Designing a minibinder against a bacterial ABC transporter ATP-binding protein

The target was a bacterial ABC transporter ATP-binding protein, the kind of subunit that powers transport by hydrolyzing ATP. Its site consisted mostly of loops, bordered by helices and strands, and mixed hydrophobic side chains with several arginines.

Target sequence: MNDTGPDTLLFEDVAIAFEQGRRVLDGLSAQVSTRELTFIAGASGSGKSVLCRLAVGLLKPQAGKVTLFGERVDTQPERTLVTLRRRAPYLVQGPALLDWRTLRENVRLADPNAPEEAVETALEKVGLKEWADRLPPELGPGAKKRAAIARALVLKPRYLLLDEPTTGLDRRAAMQVEAVLASLKEQGLGALVVSHDYRQLRGIADRVLVVAKGRNAYLGSPEGFLESPAPELRTLTAPFMEGATDG

Starting binder, 72 residues: MTNEEKAIKELKMLVKMYEKHFKKMEKEFKEQLAKIESKKERSNFIFDYEAKLVGAFIIMNQFATEIINRKK

Predicted structure:
């Protein structure tokens, strides 16, 4: 698709409603770099996952504009969007690997023409090169998430969109997934991450986008988010500030 | 077994895998929705669930397409 456009994801006054007169997003504007790790925070039902789907055209806004890599997403036909999603793969909750195929086979399935070196490199980047010939049921859920990321990597994407990628994982497994994302970011591949767990933001995220009342309530550093006195942000951060010790 | 027969068998396995996933999603959805009393929060939760269903269908379709397009 467009490999030469700017490394940006742009929402301009985006609105989308669930029912007549009831808006999930109500004039949301935000611009983020696709080379950075941006975490989307907000209360349950605030529209966090909706933003990921808007970014790659799985939902169309009722008003406003969505632009990815300099191209309007909201005006594109599905044929074009299928191609766009190879450059910005969207990883959802749910089955991400075929249990009856090895990890190598799962990664190759995403791009059957990829050279073997590309498949091995994708697995190496997520710490699974030695497990390439194992079947998914032989792995824990955190390793399965990392293998799903490897499938996306073989497409040589410009961005990743991950919807709650650490939900259901213990702390160690979640940290391993997030460390993979941080390492990929250092190589120039950013991600948009919807998460309810803000414990690791300080060490991993470049930006936090807070969705509240269908709008952009904050877009800035993880430190600014975690330390903000604003009531909308304090509601989200209080559990982590009360129990956290900086050690 | 021909490549076509292998693909059909694999597509059947894919459908079974996702049927199990959709049943789990529906069960969890019903359990969580029953705990939500606010009309606003219920509507938001329903919308979020529907968006997740669409996402899951799209990923299943991507797997199906990849299986069909696999070279011998």
């Amino acid at each position: 698709m467009n490999d030469t456009g700017p490394d940006t994801l742009l929402f301009e006054d985006v609105a989308i409603a669930f029912e007549q007169g009831r808006r999930v997003l109500d004039g949301l504007s935000a611009q983020v770099s696709t080379r950075e790790l941006t975490f989307i925070a907000g209360a349950s039902g605030s529209g966090k996952s909706v933003l990921c789907r808007l970014a790659v055209g799985l939902l169309k806004p009722q008003a406003g504009k969505v632009t990815l890599f300099g191209e309007r997403v909201d005006t594109q036909p599905e044929r074009t969007l299928v191609t766009l999603r190879r450059r910005a793969p969207y990883l959802v909750q749910g089955p991400a690997l075929l249990d009856w195929r090895t990890l190598r086979e799962n990664v190759r399935l995403a791009d059957p023409n990829a050279p073997e070196e590309a498949v091995e490199t994708a697995l190496e980047k997520v710490g699974l090169k030695e497990w390439a010939d194992r079947l998914p049921p032989e792995l824990g859920p955190g390793a399965k998430k990392r293998a799903a990321i490897a499938r996306a990597l073989v497409l040589k994407p410009r961005y990743l969109l991950l919807d709650e990628p650490t939900t259901g994982l213990d702390r160690r497994a979640a940290m391993q997934v997030e460390a993979v994302l941080a390492s990929l970011k250092e190589q120039g591949l950013g991600a948009l991450v919807v998460s309810h767990d803000y414990r690791q933001l300080r060490g991993i995220a470049d930006r936090v986008l807070v969705v509240a009342k269908g709008r952009n309530a904050y877009l800035g550093s993880p430190e600014g988010f975690l330390e903000s006195p604003a009531p909308e942000l304090r509601t989200l951060t209080a559990p982590f500030m009360e129990g956290a010790t900086d050690g | 077994m021909t490549n076509e027969e292998k693909a059909i068998k694999e597509l059947k396995m894919l459908v079974k895998m996702y049927e199990k996933h959709f049943k789990k999603m529906e069960k969890e959805f019903k359990e969580q929705l029953a705990k939500i009393e606010s009309k606003k929060e219920r509507s938001n939760f329903i919308f979020d669930y529907e968006a997740k269903l669409v996402g899951a269908f799209i990923i299943m379709n991507q797997f199906a397409t990849e299986i069909i397009n696999r070279k011998k």

Helix 1 of the binder lay against target G94, P95 and W100, while helix 2 ran from target F18 and R22, past R53, to L109 and R151. All structures and outcomes here were model predictions, and none was tested by experiment.

Trial 1 made the substitutions D48E and K52R in helix 2, and ranked lower than the starting design. Binder K52 had formed a salt bridge with target E164, while D48 had no steady partner. Both substitutions kept the charge and lengthened the side chain, but the variant could not be placed reliably, so the cause remained unclear.

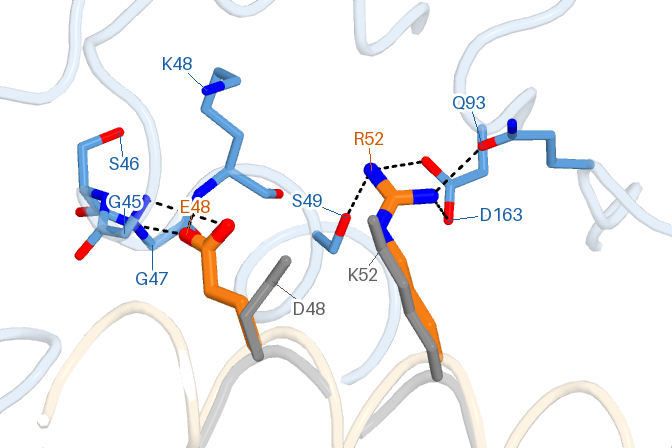
D48E and K52R are shown near target G45, K48, Q93 and D163, with old side chains gray, new ones orange and target residues blue. Dashes in these pictures mark polar contacts in a single prediction; some don't hold up in repeat predictions, and the text doesn't count them.

Trial 2 applied L14P and E50M to the starting design and was predicted to impair binding severely. Binder L14 had only grazed target L98 and W100, and E50 had made no lasting contact. The variant's pose was uncertain. Proline may have disrupted helix 1, since it lacks a backbone amide hydrogen, but it was not tested alone.

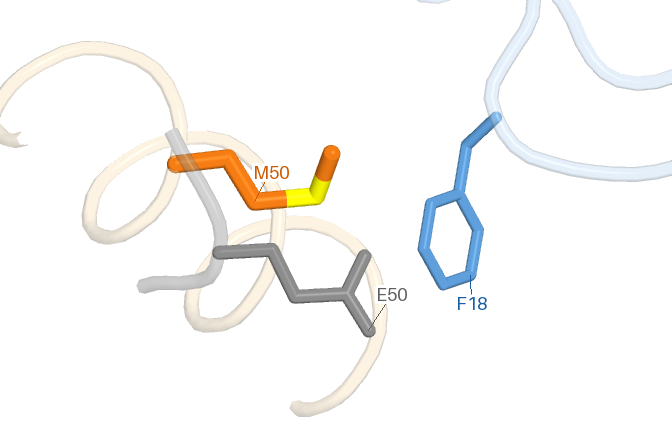
E50M is shown near target F18, with the variant laid onto the earlier design's pose.

Trial 3, A51M in helix 2, was expected to enhance affinity greatly, and the variant became the current lead. Methionine kept alanine's backbone hydrogen bond to target R53 and added packing against that residue, while binder M17 gained contact with target L98. The longer, flexible side chain probably filled space that alanine had left empty.

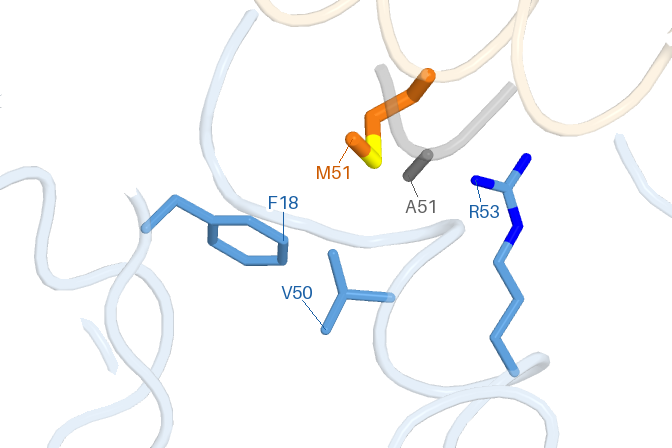
A51M is shown with target F18, V50 and R53.

Trial 4 combined M51W with K71F and ranked far lower than the current lead. Tryptophan reached target F18, V50, R53 and L59, but phenylalanine gave up the lysine's contacts with target P112 and N113. Binder E10 also lost its hydrogen bond to target W100. The bulky indole may have shifted the binder, although either substitution could have been responsible.

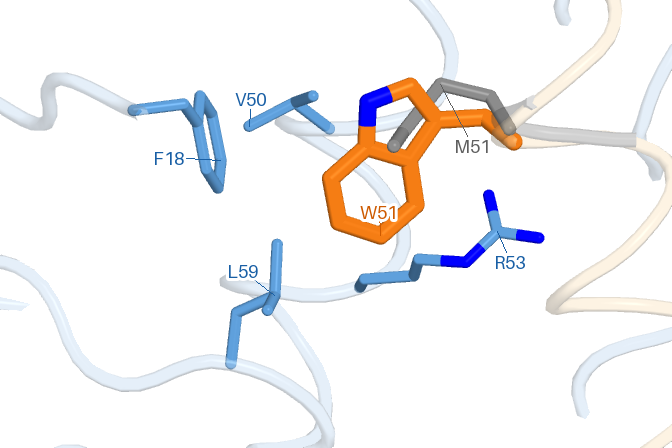
M51W is shown with target F18, V50, R53 and L59.

With I67Y, near the end of helix 2, trial 5 was expected to give a much weaker binder. Isoleucine had rested against target L98, whereas tyrosine only brushed L98 and R101. Binder E10 lost its hydrogen bond to target W100, and binder E66 its packing with target L109, suggesting that the ring fitted poorly and disturbed its surroundings.

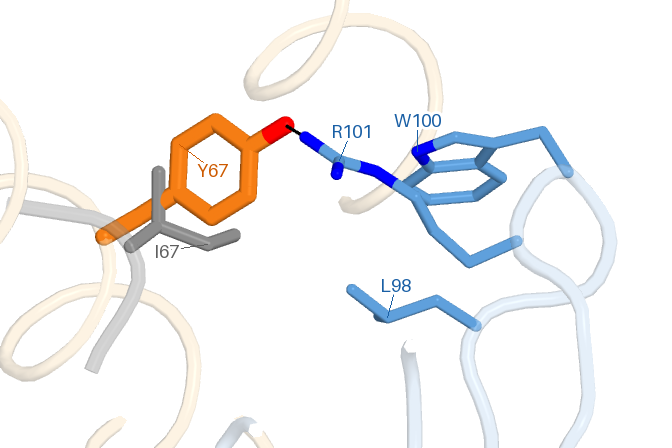
I67Y is shown with target L98, W100 and R101.

Trial 6 paired M51Q with K71Y, was predicted to improve binding, and became the current lead. Glutamine hydrogen-bonded to target R53 and lay against V50, and binder V54 gained contact with R53. Tyrosine traded the lysine's contacts with target P112 and N113 for a hydrogen bond to R101. Both new side chains can accept hydrogen bonds from arginine, a plausible benefit, though their contributions were not separated.

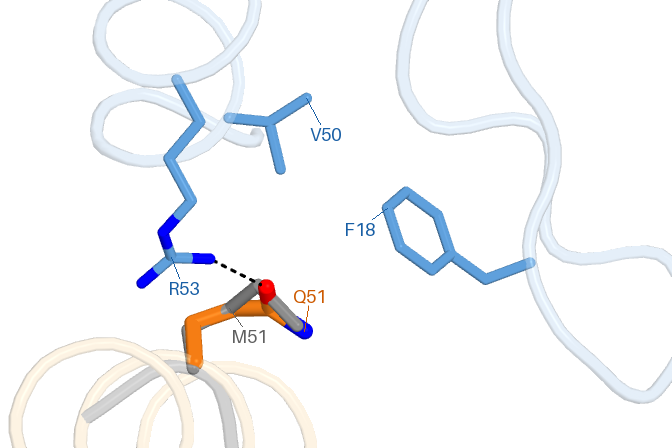
M51Q is shown with target F18, V50 and R53.

In trial 7, L14V and E66A together were expected to reduce affinity. Valine, in helix 1, settled against target W100. Alanine, in helix 2, still touched target L109 but lacked glutamate's salt bridge to R151, and binder I67 lost contact with target L98. Leaving R151 without any contact from position 66 may have contributed.

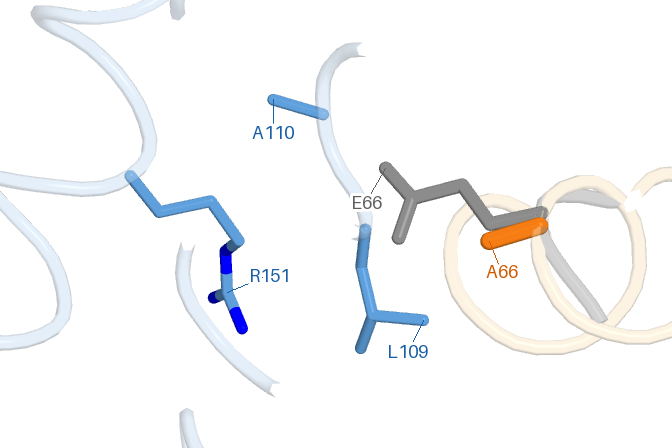
E66A is shown with target L109, A110 and R151.

Trial 8 introduced G55L and E66W, which were expected to hurt considerably. Leucine pressed against target V92, which glycine had scarcely reached, and tryptophan contacted target L109 but not R151. Hydrogen bonds from binder Y18, S43 and N44 disappeared. Such scattered losses suggested that the added bulk had displaced the binder.

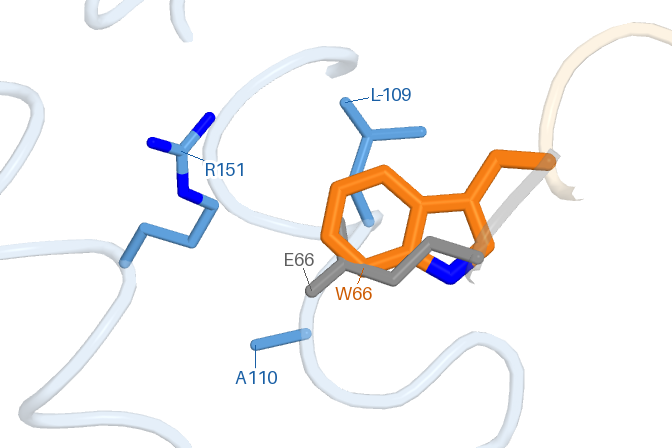
E66W is shown with target L109, A110 and R151.

Trial 9, F63N with E66M, ranked about level with the current lead and was not kept. Binder F63 had nestled among target A96, L97, L98 and R151. Asparagine retained the L98 contact and hydrogen-bonded to R151 and the A96 backbone, while methionine replaced the salt bridge with packing across target L109, A110 and R151. Gains and losses may have balanced.

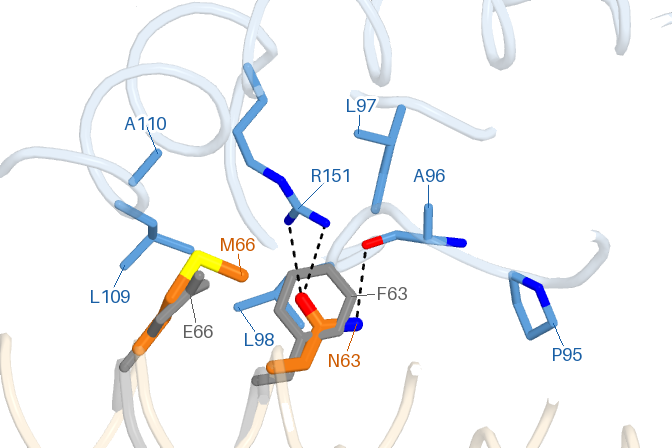
F63N and E66M are shown with target A96, L97, L98, L109 and R151.

Trial 10 joined I59S to E66M, ranked higher, and became the current lead. Serine, midway along helix 2, kept isoleucine's contact with target V92, and neighboring binder I58 gained target R53, Y90 and V92. Methionine lay against target L109 and R151, so the salt bridge appeared dispensable. The smaller serine may have let the helix settle closer, outweighing losses such as binder Y18's hydrogen bond to the target P95 backbone.

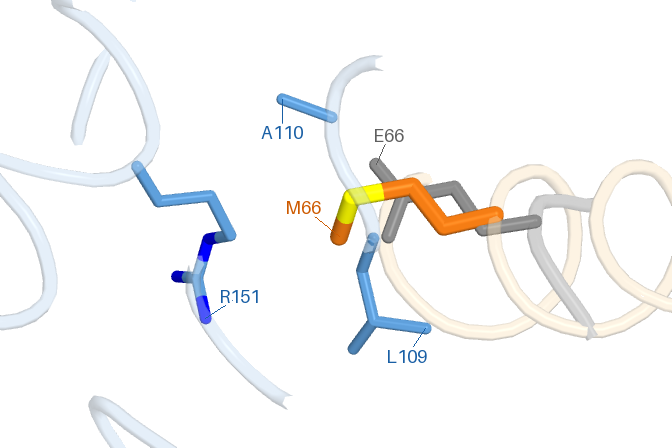
E66M is shown with target L109, A110 and R151.

S43N and F45R, early in helix 2, made up trial 11 and were predicted to leave binding about unchanged. Asparagine gave up serine's hydrogen bond to target R22, and position 45 only skimmed target S44 with either side chain. Both positions seemed peripheral, and the current lead stood.

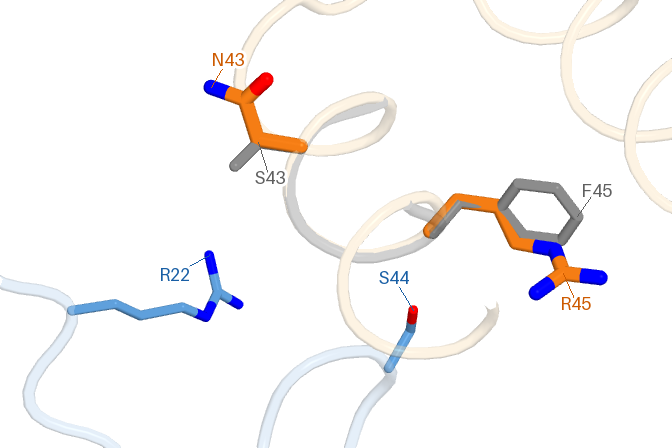
S43N and F45R are shown with target R22 and S44.

Trial 12 combined F45I with Q51Y and was expected to yield a weaker binder. Isoleucine made no stable contact. Tyrosine replaced glutamine's side-chain hydrogen bond to target R53 with packing against S49, V50 and R53, plus hydrogen bonds to D163 and the S49 backbone. However, binder N44 lost its contacts with target S44 and G45, so accommodating the ring may have carried a cost nearby.

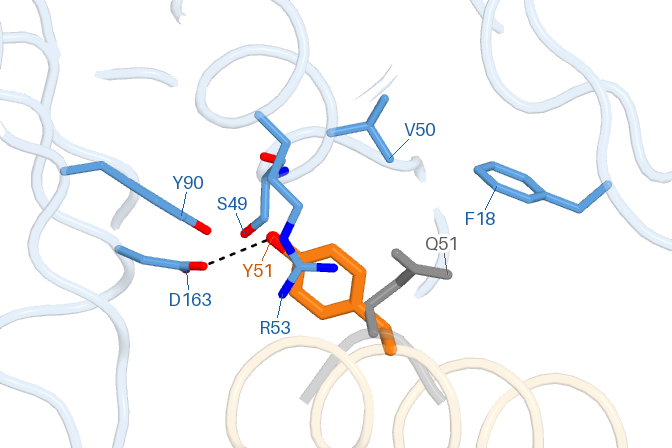
Q51Y is shown with target S49, V50, R53 and D163.

Trial 13 tested S43E alone, which was expected neither to help nor to hurt and was not retained. Serine's hydrogen bond to target R22 vanished, and glutamate hardly touched the arginine despite their opposite charges. That bond apparently mattered little.

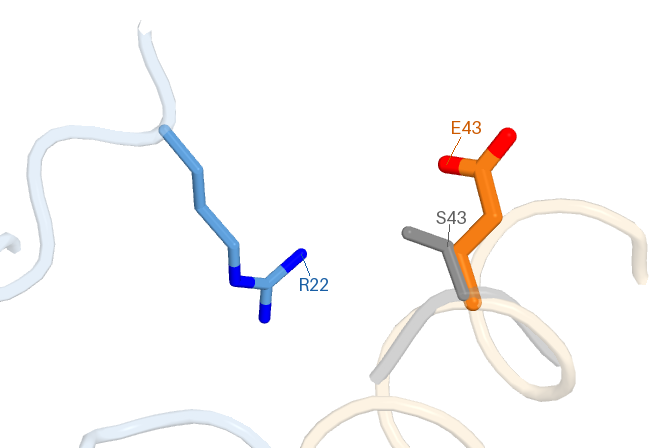
S43E is shown with target R22.

In trial 14, Q51W with M66F was predicted to impair binding. Tryptophan again spread over target F18, V50, R53 and L59, without glutamine's side-chain hydrogen bond. Phenylalanine added target A110 to methionine's contacts, while binder I58 lost target Y90. The result fitted the idea that large rings suited position 51 poorly, though none was tested there alone.

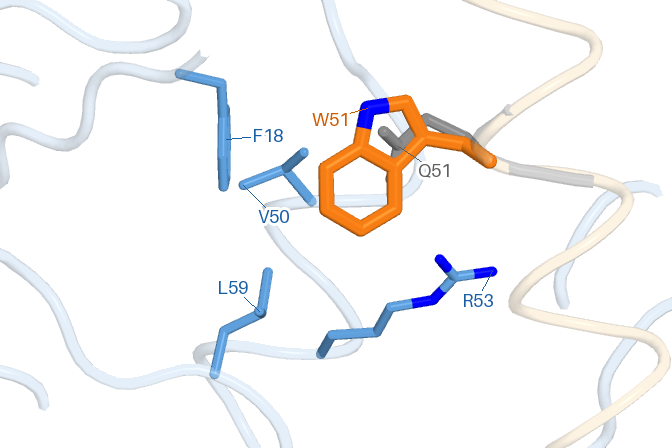
Q51W is shown with target F18, V50, R53 and L59.

Trial 15 made E50R and Q51M, with little change in expected affinity, and the current lead remained. Arginine gave the previously unengaged position 50 a salt bridge to target E19, while methionine kept only the backbone hydrogen bond to target R53. The new bridge may have offset the lost side-chain bond, or both effects may have been small.

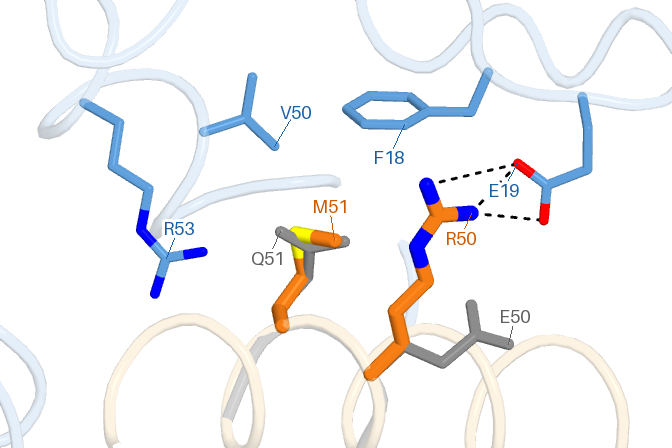
E50R and Q51M are shown with target F18, E19, V50 and R53.

Trial 16 paired E10D in helix 1 with F47Q in helix 2 and was expected to reduce affinity sharply. Aspartate preserved the hydrogen bond to target W100 and the salt bridge to R101, but no longer packed against W100. Binder F47 had covered target F18, R22, V24 and G45, a patch that glutamine barely reached, and binder S43 and N44 lost hydrogen bonds. Removing the aromatic packing was a likely cause, although E10D may have shared in it.

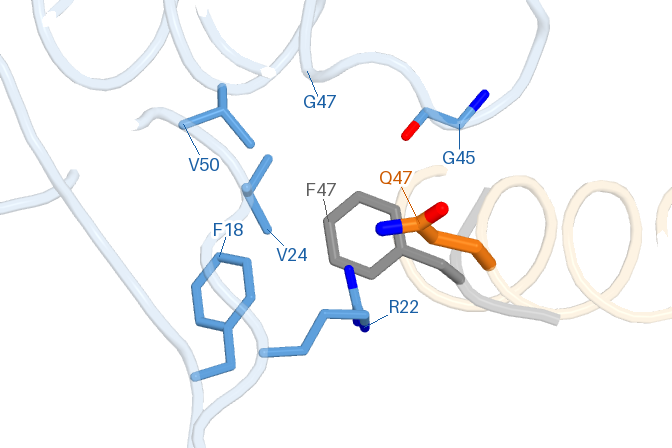
F47Q is shown with target F18, R22, V24 and G45.

The best design overall came from trial 10. It carried A51Q, I59S, E66M and K71Y relative to the start, ranked far higher than the start, and had a confidently predicted interface.

Final sequence: MTNEEKAIKELKMLVKMYEKHFKKMEKEFKEQLAKIESKKERSNFIFDYEQKLVGAFISMNQFATMIINRYK

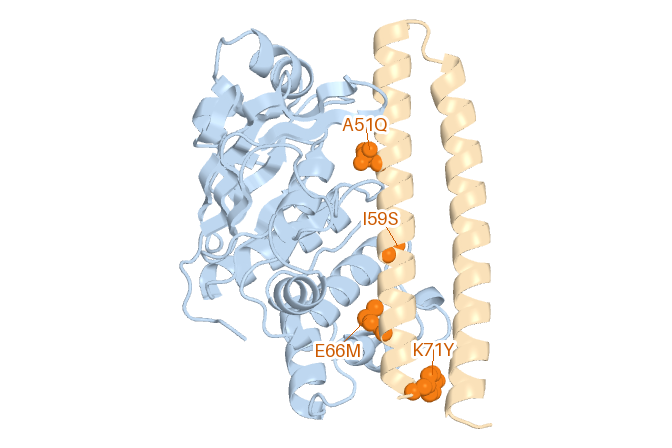
The whole final complex is shown with the target pale blue, the binder pale orange and the side chains that differ from the start as orange spheres.

The predictions favored a binder whose first helix set E10 against target W100 and R101, with M13, M17, Y18 and H21 around target P95 and W100. On helix 2, they favored an aromatic residue at 47 for the target F18 and V24 patch, and aliphatic residues at 58 and 67 for target V92 and L98. Position 51 did best with flexible glutamine or methionine beside target R53. A small serine at 59, methionine at 66 against target L109 and R151, and tyrosine at 71 bonded to target R101 were each favored as part of a pair. Binder positions 43 and 45 seemed tolerant, and 63 accepted asparagine alongside M66.

The predictions argued against tyrosine at binder position 67 and, less directly because the substitutions came in pairs, against proline in helix 1, glutamine at 47, large rings at 51 or 66, alanine at 66 and added bulk at 55. Side chains that fitted the available space generally fared better than those that simply touched more of the target.